A site built from helices and an adjoining loop poses a chemical problem: small nonpolar side chains lie among charged and polar groups, and a binder must cover the former while leaving the latter solvated or hydrogen-bonded. Here a nanobody (VHH) of 112 residues was varied against such a site on 7,8-dihydroneopterin aldolase from Chloroflexota. All structures and effects on binding were computed rather than measured.

Target sequence: MSTDAISLIGIVVYGYHGARPEERSLGQRFVVDIDLDLDLTEPSTSDELSDTVNYSEVYQVVTDVLHGPSVNLLETLAGAIANTLLSRFLQIEHAHVRIAKPGVAIAGAILKESAVRVTRSKKDINR

Starting nanobody: EVQLVESGGGLVQAGGSLRLSCVASGITIGNRYMAWYRQPPGNERDWVATIFGGSINYADSVKGRFTVSRDNAKNTLYLQMNSLEPEDTATYYCWDLATNIWGQGTLVTVSS

This is the structural model for those sequences.
Amino acid sequence: MSTDAISLIGIVVYGYHGARPEERSLGQRFVVDIDLDLDLTEPSTSDELSDTVNYSEVYQVVTDVLHGPSVNLLETLAGAIANTLLSRFLQIEHAHVRIAKPGVAIAGAILKESAVRVTRSKKDINR
Amino acid sequence: EVQLVESGGGLVQAGGSLRLSCVASGITIGNRYMAWYRQPPGNERDWVATIFGGSINYADSVKGRFTVSRDNAKNTLYLQMNSLEPEDTATYYCWDLATNIWGQGTLVTVSS
């Protein structure tokens, strides 16, 4: 079904990503939201864990990437997570990954968070 | 069946160079999140380097001496190791995040 999805919302992971030296040395909390588009007809009928995407494995991909080496951009993290999920679970049609961090260094700005959202499909990993 | 096979290890004098290969089958390396790890004799596995797309990151102990690259035509990930030191002696492993598959490793011995 084109509207079926699995979501993991509000995953908090401490990491050391960012282009600024203080972000890389002090770290911060990142909040990750995952939405996976896939057809859920079979697992909704069979009630079999093997017919769906394992939430614990999705969570582990997120933590592995966020606990991994520092990168400059949220886009890099989000792309890594999306591509990895699509590579691990062939039944996923689209992976939507949003990553937020609490502040942004914009001169004079006060923000709750800055965030990126990427969407990847099977076509994107075959490139 | 997914496999990662490392090769290129051996005995080398301090200051020397080696290039390790990790050949993948059952997956296309492409822009996947992959890493090199090493396990010194009698010690735990240590992170060496990670590659994802154009993003490559190195452990501080190997920066400037080791270089990761990939050849998508050969479906192979490389670790070029220069200015080798005795502390680089270890079994080197290739790892793919999406499958959580490790290679069997290739031994590098650096003599003083």

Residues were numbered sequentially along each chain, not by an antibody scheme, and all mutations were in the binder. In the starting model, binder Y33 in CDR1 lay against target V65 and A80, and binder F52 in CDR2 covered target T76, G79, A80 and N83. Binder W47, T50 and N57 gathered around target P69, while the CDR3 backbone hydrogen-bonded to target R88.

The predicted binding outlook for the first candidate, L97P, was strongly negative. In CDR3, L97 had rested on target D64 and T84, with a backbone hydrogen bond to R88. The variant could not be placed reliably. Proline restricts the backbone and lacks an amide hydrogen, so it may have distorted the loop.

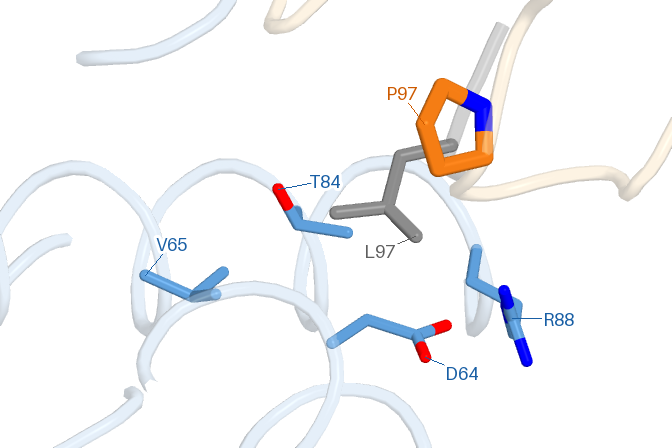
L97P overlaid on the earlier pose, with the old side chain in gray, the new one in orange and target D64, V65, T84 and R88 in blue. In every panel, a dashed line is a polar contact in that particular model; the text goes by what most predictions agree on, which may be fewer bonds.

Given L97Y, binding was expected to be far weaker than in the starting design. No dependable arrangement of the complex emerged. Tyrosine leaves the backbone chemistry intact, which suggested that its larger, rigid ring fitted poorly where leucine had met target D64 and T84.

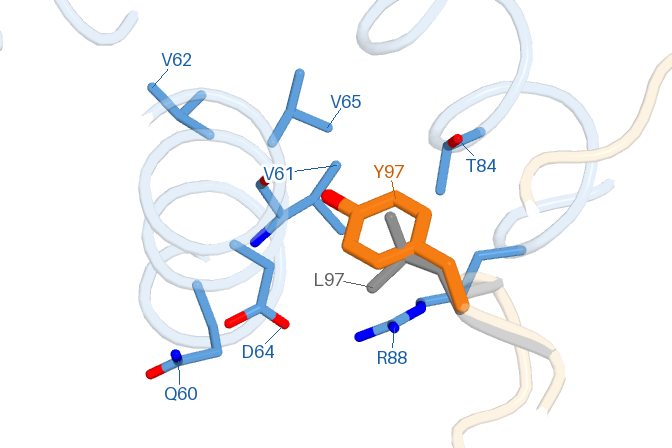
L97Y overlaid on the earlier pose, among target residues including V61, D64, V65, T84 and R88.

The Y33V variant's predicted affinity sank far below that of the starting design. The CDR1 tyrosine had contacted target V65 and A80, and with valine the binding mode became uncertain. A short, branched side chain probably could not span the same distance, despite being nonpolar.

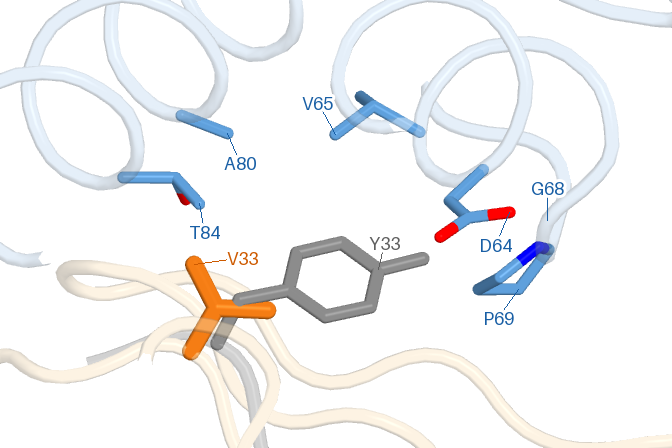
Y33V with target D64, V65, G68, P69, A80 and T84.

For A98V, the computed outlook was strongly unfavorable. This CDR3 alanine had sat against target S87 while its backbone bonded to R88. The variant yielded no trustworthy pose, perhaps because the added methyl groups prevented such a close approach to the helix.

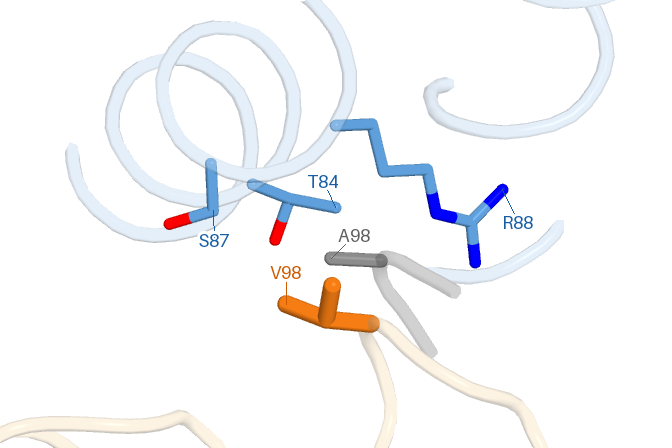
A98V with target T84, S87 and R88.

With F52T, the model anticipated greatly diminished binding. The CDR2 phenyl ring had lain across target T76, G79, A80 and N83, where the small glycine and alanine leave room for a flat group. Threonine, smaller and more polar, presumably left that surface uncovered, and the binder's position was no longer well defined.

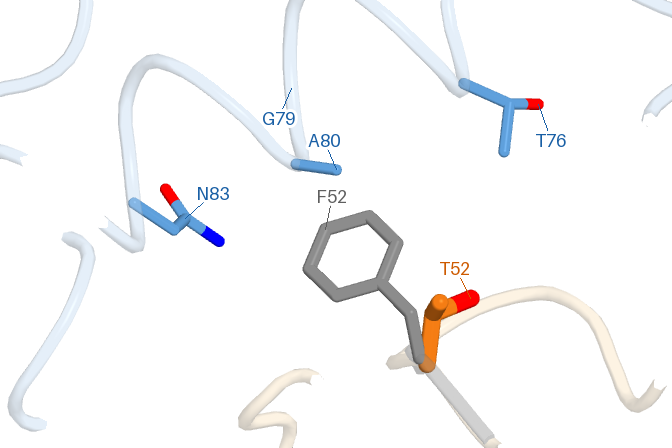
F52T overlaid on the earlier pose, with target T76, G79, A80 and N83.

The L97Q variant's modelled affinity stayed about level with that of the starting design, which was retained. The binder adopted a different pose. In place of leucine's contacts with target D64, T84 and R88, Q97 hydrogen-bonded to the backbone of target G79, lay against A80 and bonded through its own backbone to N83. The tie therefore did not show that glutamine could fill leucine's original place.

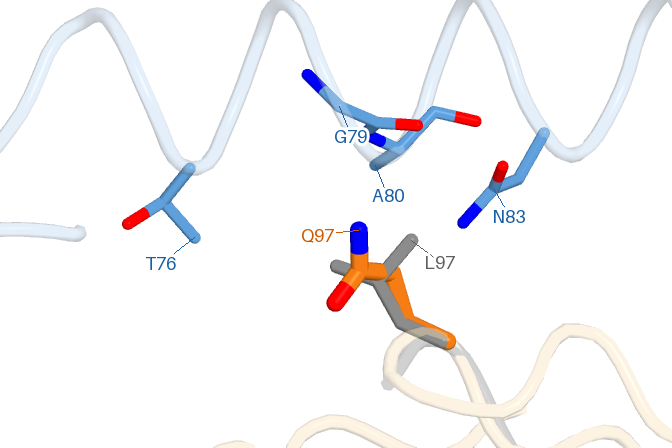
L97Q, with the old binder overlaid on the new pose, beside target T76, G79, A80 and N83.

The predicted outlook for N57K was positive, and this candidate became the best design so far. In CDR2, asparagine had contacted only target P69. Lysine lay along both G68 and P69 and hydrogen-bonded to the backbone of target H67. Its methylene chain suits a nonpolar loop surface, and its amine can donate to an exposed carbonyl.

The pose also shifted. Binder Y33 gained contact with target D64 and G68 and a hydrogen bond to the D64 backbone, while leaving A80. Binder W47 lost contact with target P69, and binder A98 lost its backbone bond to target R88. The benefit may thus have come from the reseated interface as well as from lysine itself.

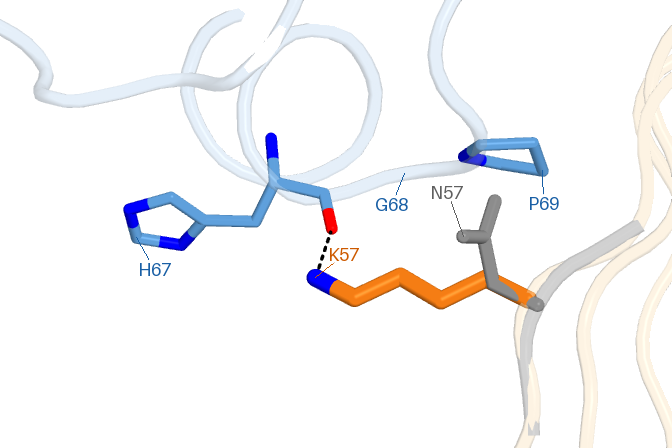
N57K, with the old binder overlaid on the new pose, beside target H67, G68 and P69.

Given I56T on the N57K background, much poorer binding was expected. This CDR2 isoleucine had only grazed target P69, yet the variant had no reliable placement. The contacts did not explain so large a loss.

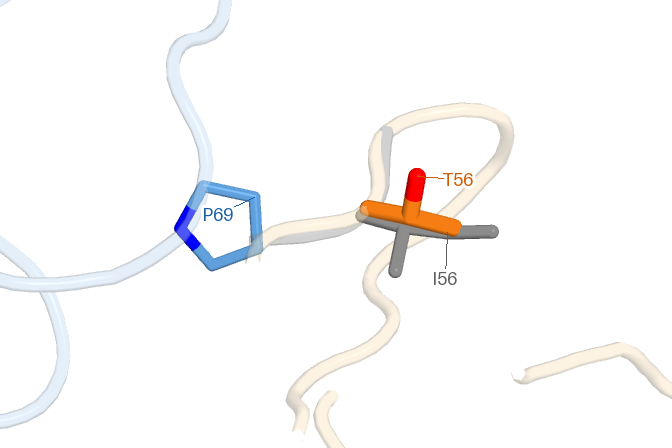
I56T overlaid on the earlier pose, with target P69.

The Y33F variant's computed affinity fell far below that of the best design so far. Y33 had been lying against target D64, V65, G68 and P69 and hydrogen-bonding to the D64 backbone. Phenylalanine kept the ring without the hydroxyl, and the pose became uncertain, suggesting that the hydrogen bond mattered in this background.

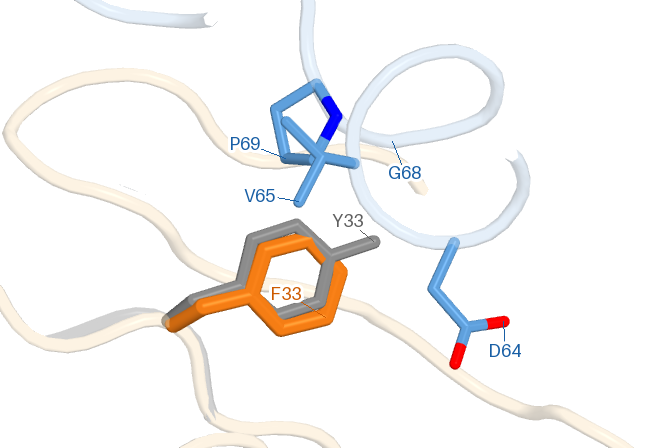
Y33F overlaid on the earlier pose, with target D64, V65, G68 and P69.

For K57R, the modelled outlook was sharply negative. Arginine preserved the positive charge but gave no convincing complex. Its broad, planar guanidinium group may have been unable to reproduce lysine's fit along target G68 and P69 to the H67 backbone.

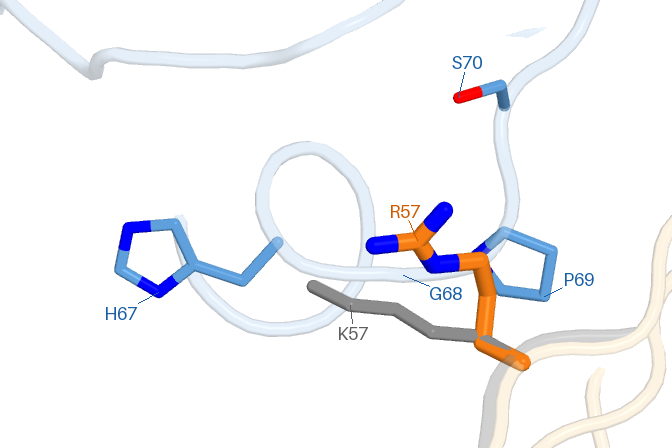
K57R overlaid on the earlier pose, with target H67, G68, P69 and S70.

With Y33E, binding was predicted to be severely reduced, and the binder's orientation was unresolved. Glutamate removed the ring that had covered target V65, G68 and P69. It would also have brought a negative charge near target D64, a plausible source of repulsion.

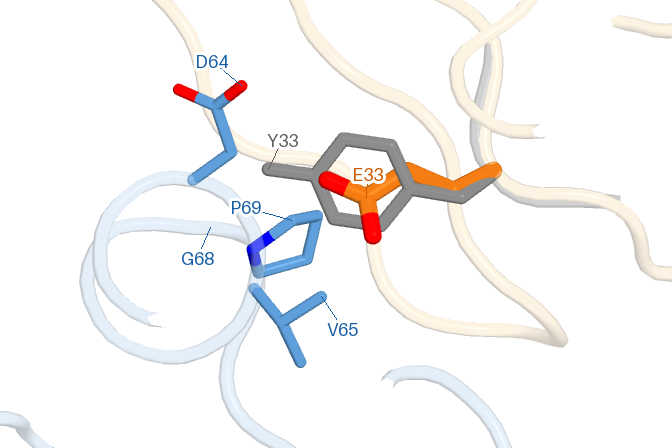
Y33E overlaid on the earlier pose, with target D64, V65, G68 and P69.

The Y33L variant's expected affinity dropped far beneath that of the best design so far. Leucine offered neither a flat face for target G68 and P69 nor a donor for the D64 backbone, and no secure pose was found. As with valine, hydrophobicity alone appeared insufficient.

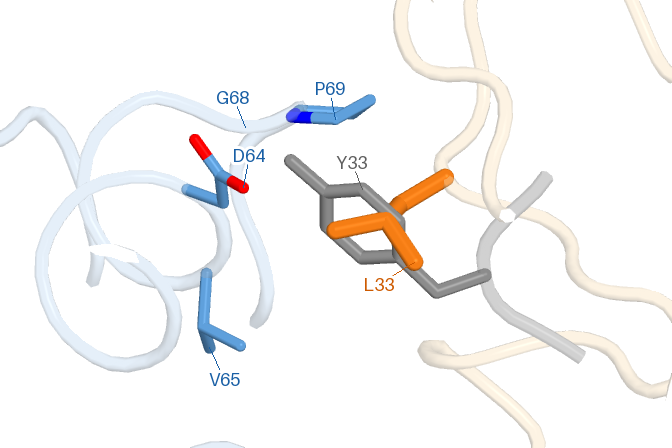
Y33L with target D64, V65, G68 and P69.

The computed outlook for F52W was very poor. In the shifted pose, F52 had nestled among target P69, V71, T76 and A80, between loop and helix. The tryptophan variant could not be positioned with confidence, possibly because the indole was too large for that space.

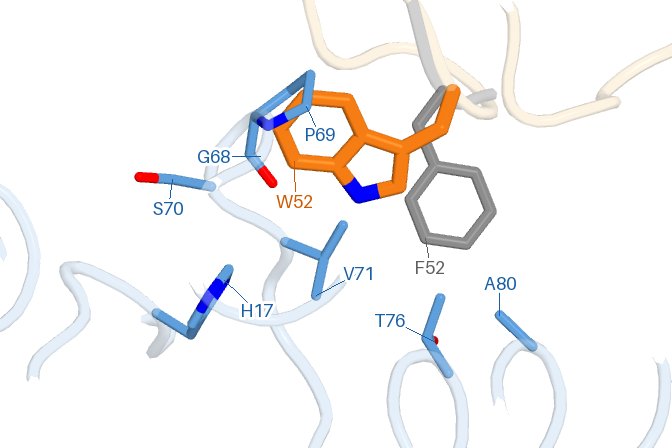
F52W overlaid on the earlier pose, among target residues including P69, V71, T76 and A80.

Given S55R, the model expected much weaker binding. This CDR2 serine had hydrogen-bonded to the backbone of target S70, whereas arginine left the pose undetermined. Its long, charged side chain probably could not replace a short-range bond without crowding the target loop.

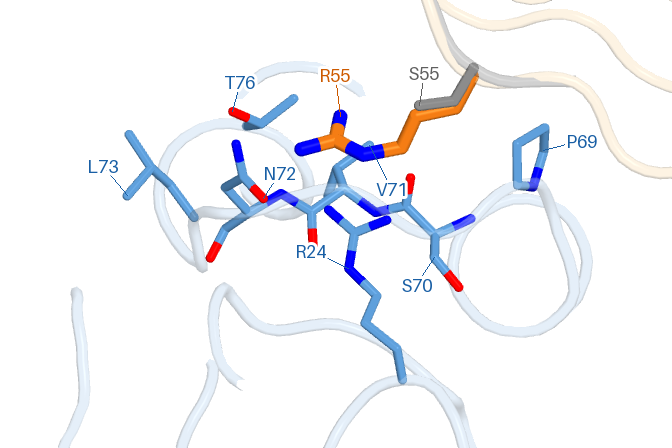
S55R overlaid on the earlier pose, among target residues including R24, P69, S70 and V71.

The F52G variant's predicted affinity lay far below that of the best design so far, with no reliable binding mode. Glycine removed the side chain that had met target P69, V71, T76 and A80, and may also have loosened CDR2. Together with threonine and tryptophan, it pointed to a narrow size preference at this position.

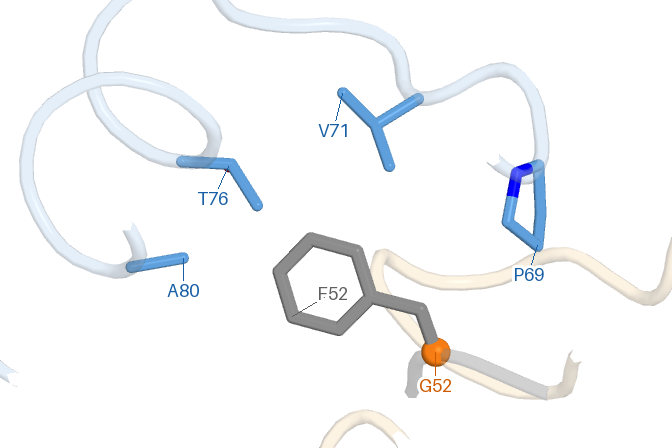
F52G overlaid on the earlier pose, with target P69, V71, T76 and A80.

For G53L, the modelled outlook was favorable, and the mutation was carried forward with N57K. The CDR2 glycine had made no persistent contact with the target, and leucine only brushed target V71 and T76. Such light contact did not fully explain the gain. Leucine may have extended the nonpolar patch beside binder F52 or limited the flexibility of the loop.

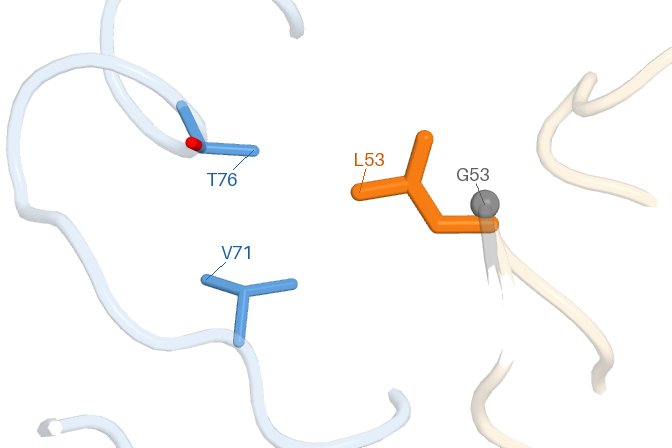
G53L with target V71 and T76.

Given Y33F on the N57K/G53L background, binding was expected to be essentially unaltered, and tyrosine was kept. F33 still lay against target V65, G68 and P69 but lost both the contact and the hydrogen bond with D64. The same mutation had been very costly before G53L, which suggested that L53 steadied the interface enough to make the hydroxyl dispensable.

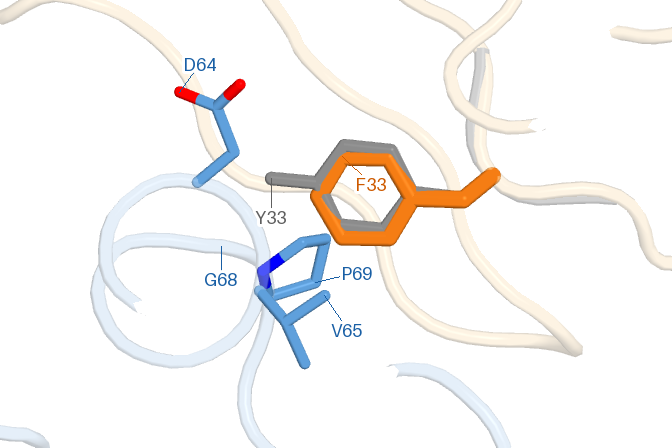
Y33F with target D64, V65, G68 and P69.

The L53M variant's computed affinity sank far below that of the best design so far. Methionine is similar in size to leucine but unbranched and more flexible, and it gave no dependable pose. Leucine's glancing contacts with target V71 and T76 did not account for a loss this large, although its branched shape may have helped to organize CDR2.

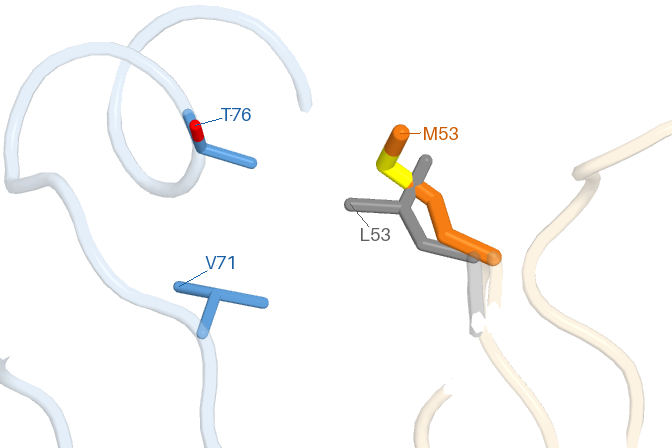
L53M overlaid on the earlier pose, with target V71 and T76.

The best design overall was N57K/G53L, which had a confidently modelled interface and was predicted to bind far better than the starting nanobody.

Final sequence: EVQLVESGGGLVQAGGSLRLSCVASGITIGNRYMAWYRQPPGNERDWVATIFLGSIKYADSVKGRFTVSRDNAKNTLYLQMNSLEPEDTATYYCWDLATNIWGQGTLVTVSS

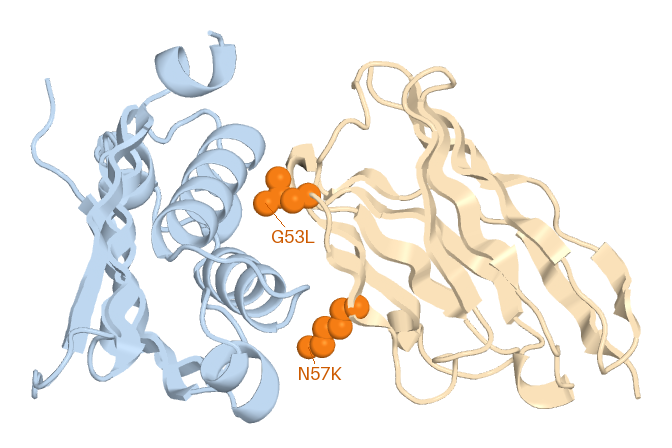
The whole final complex, with the target in pale blue, the binder in pale orange and the side chains introduced by N57K/G53L as orange spheres.

The predictions favored a binder that covered the target loop from G68 to V71 with nonpolar surface and hydrogen-bonded to the backbone in and beside it. Binder position 33 called for an aromatic ring over target V65, G68 and P69, with tyrosine the safer choice because phenylalanine was tolerated only alongside L53. In CDR2, the preferred residues were phenylalanine at 52, between the target loop and helix, and leucine at 53. Serine at 55 and lysine at 57 supplied bonds to the backbones of target S70 and H67, respectively. Binder T50, never varied, also rested on target P69, and binder I56 was best retained despite its slight contact.

CDR3 held the other side of the site. Binder L97 lay on target D64 and T84, the backbones of binder L97 and A98 bonded to target R88 and S87, respectively, and binder N100 rested against R88. The predictions disfavored proline or tyrosine at 97, valine at 98, nonaromatic residues at 33, smaller or larger residues at 52, and arginine at 55. Even the conservative K57R and L53M fared badly, suggesting that this target rewarded a particular side-chain shape more than charge or hydrophobicity alone.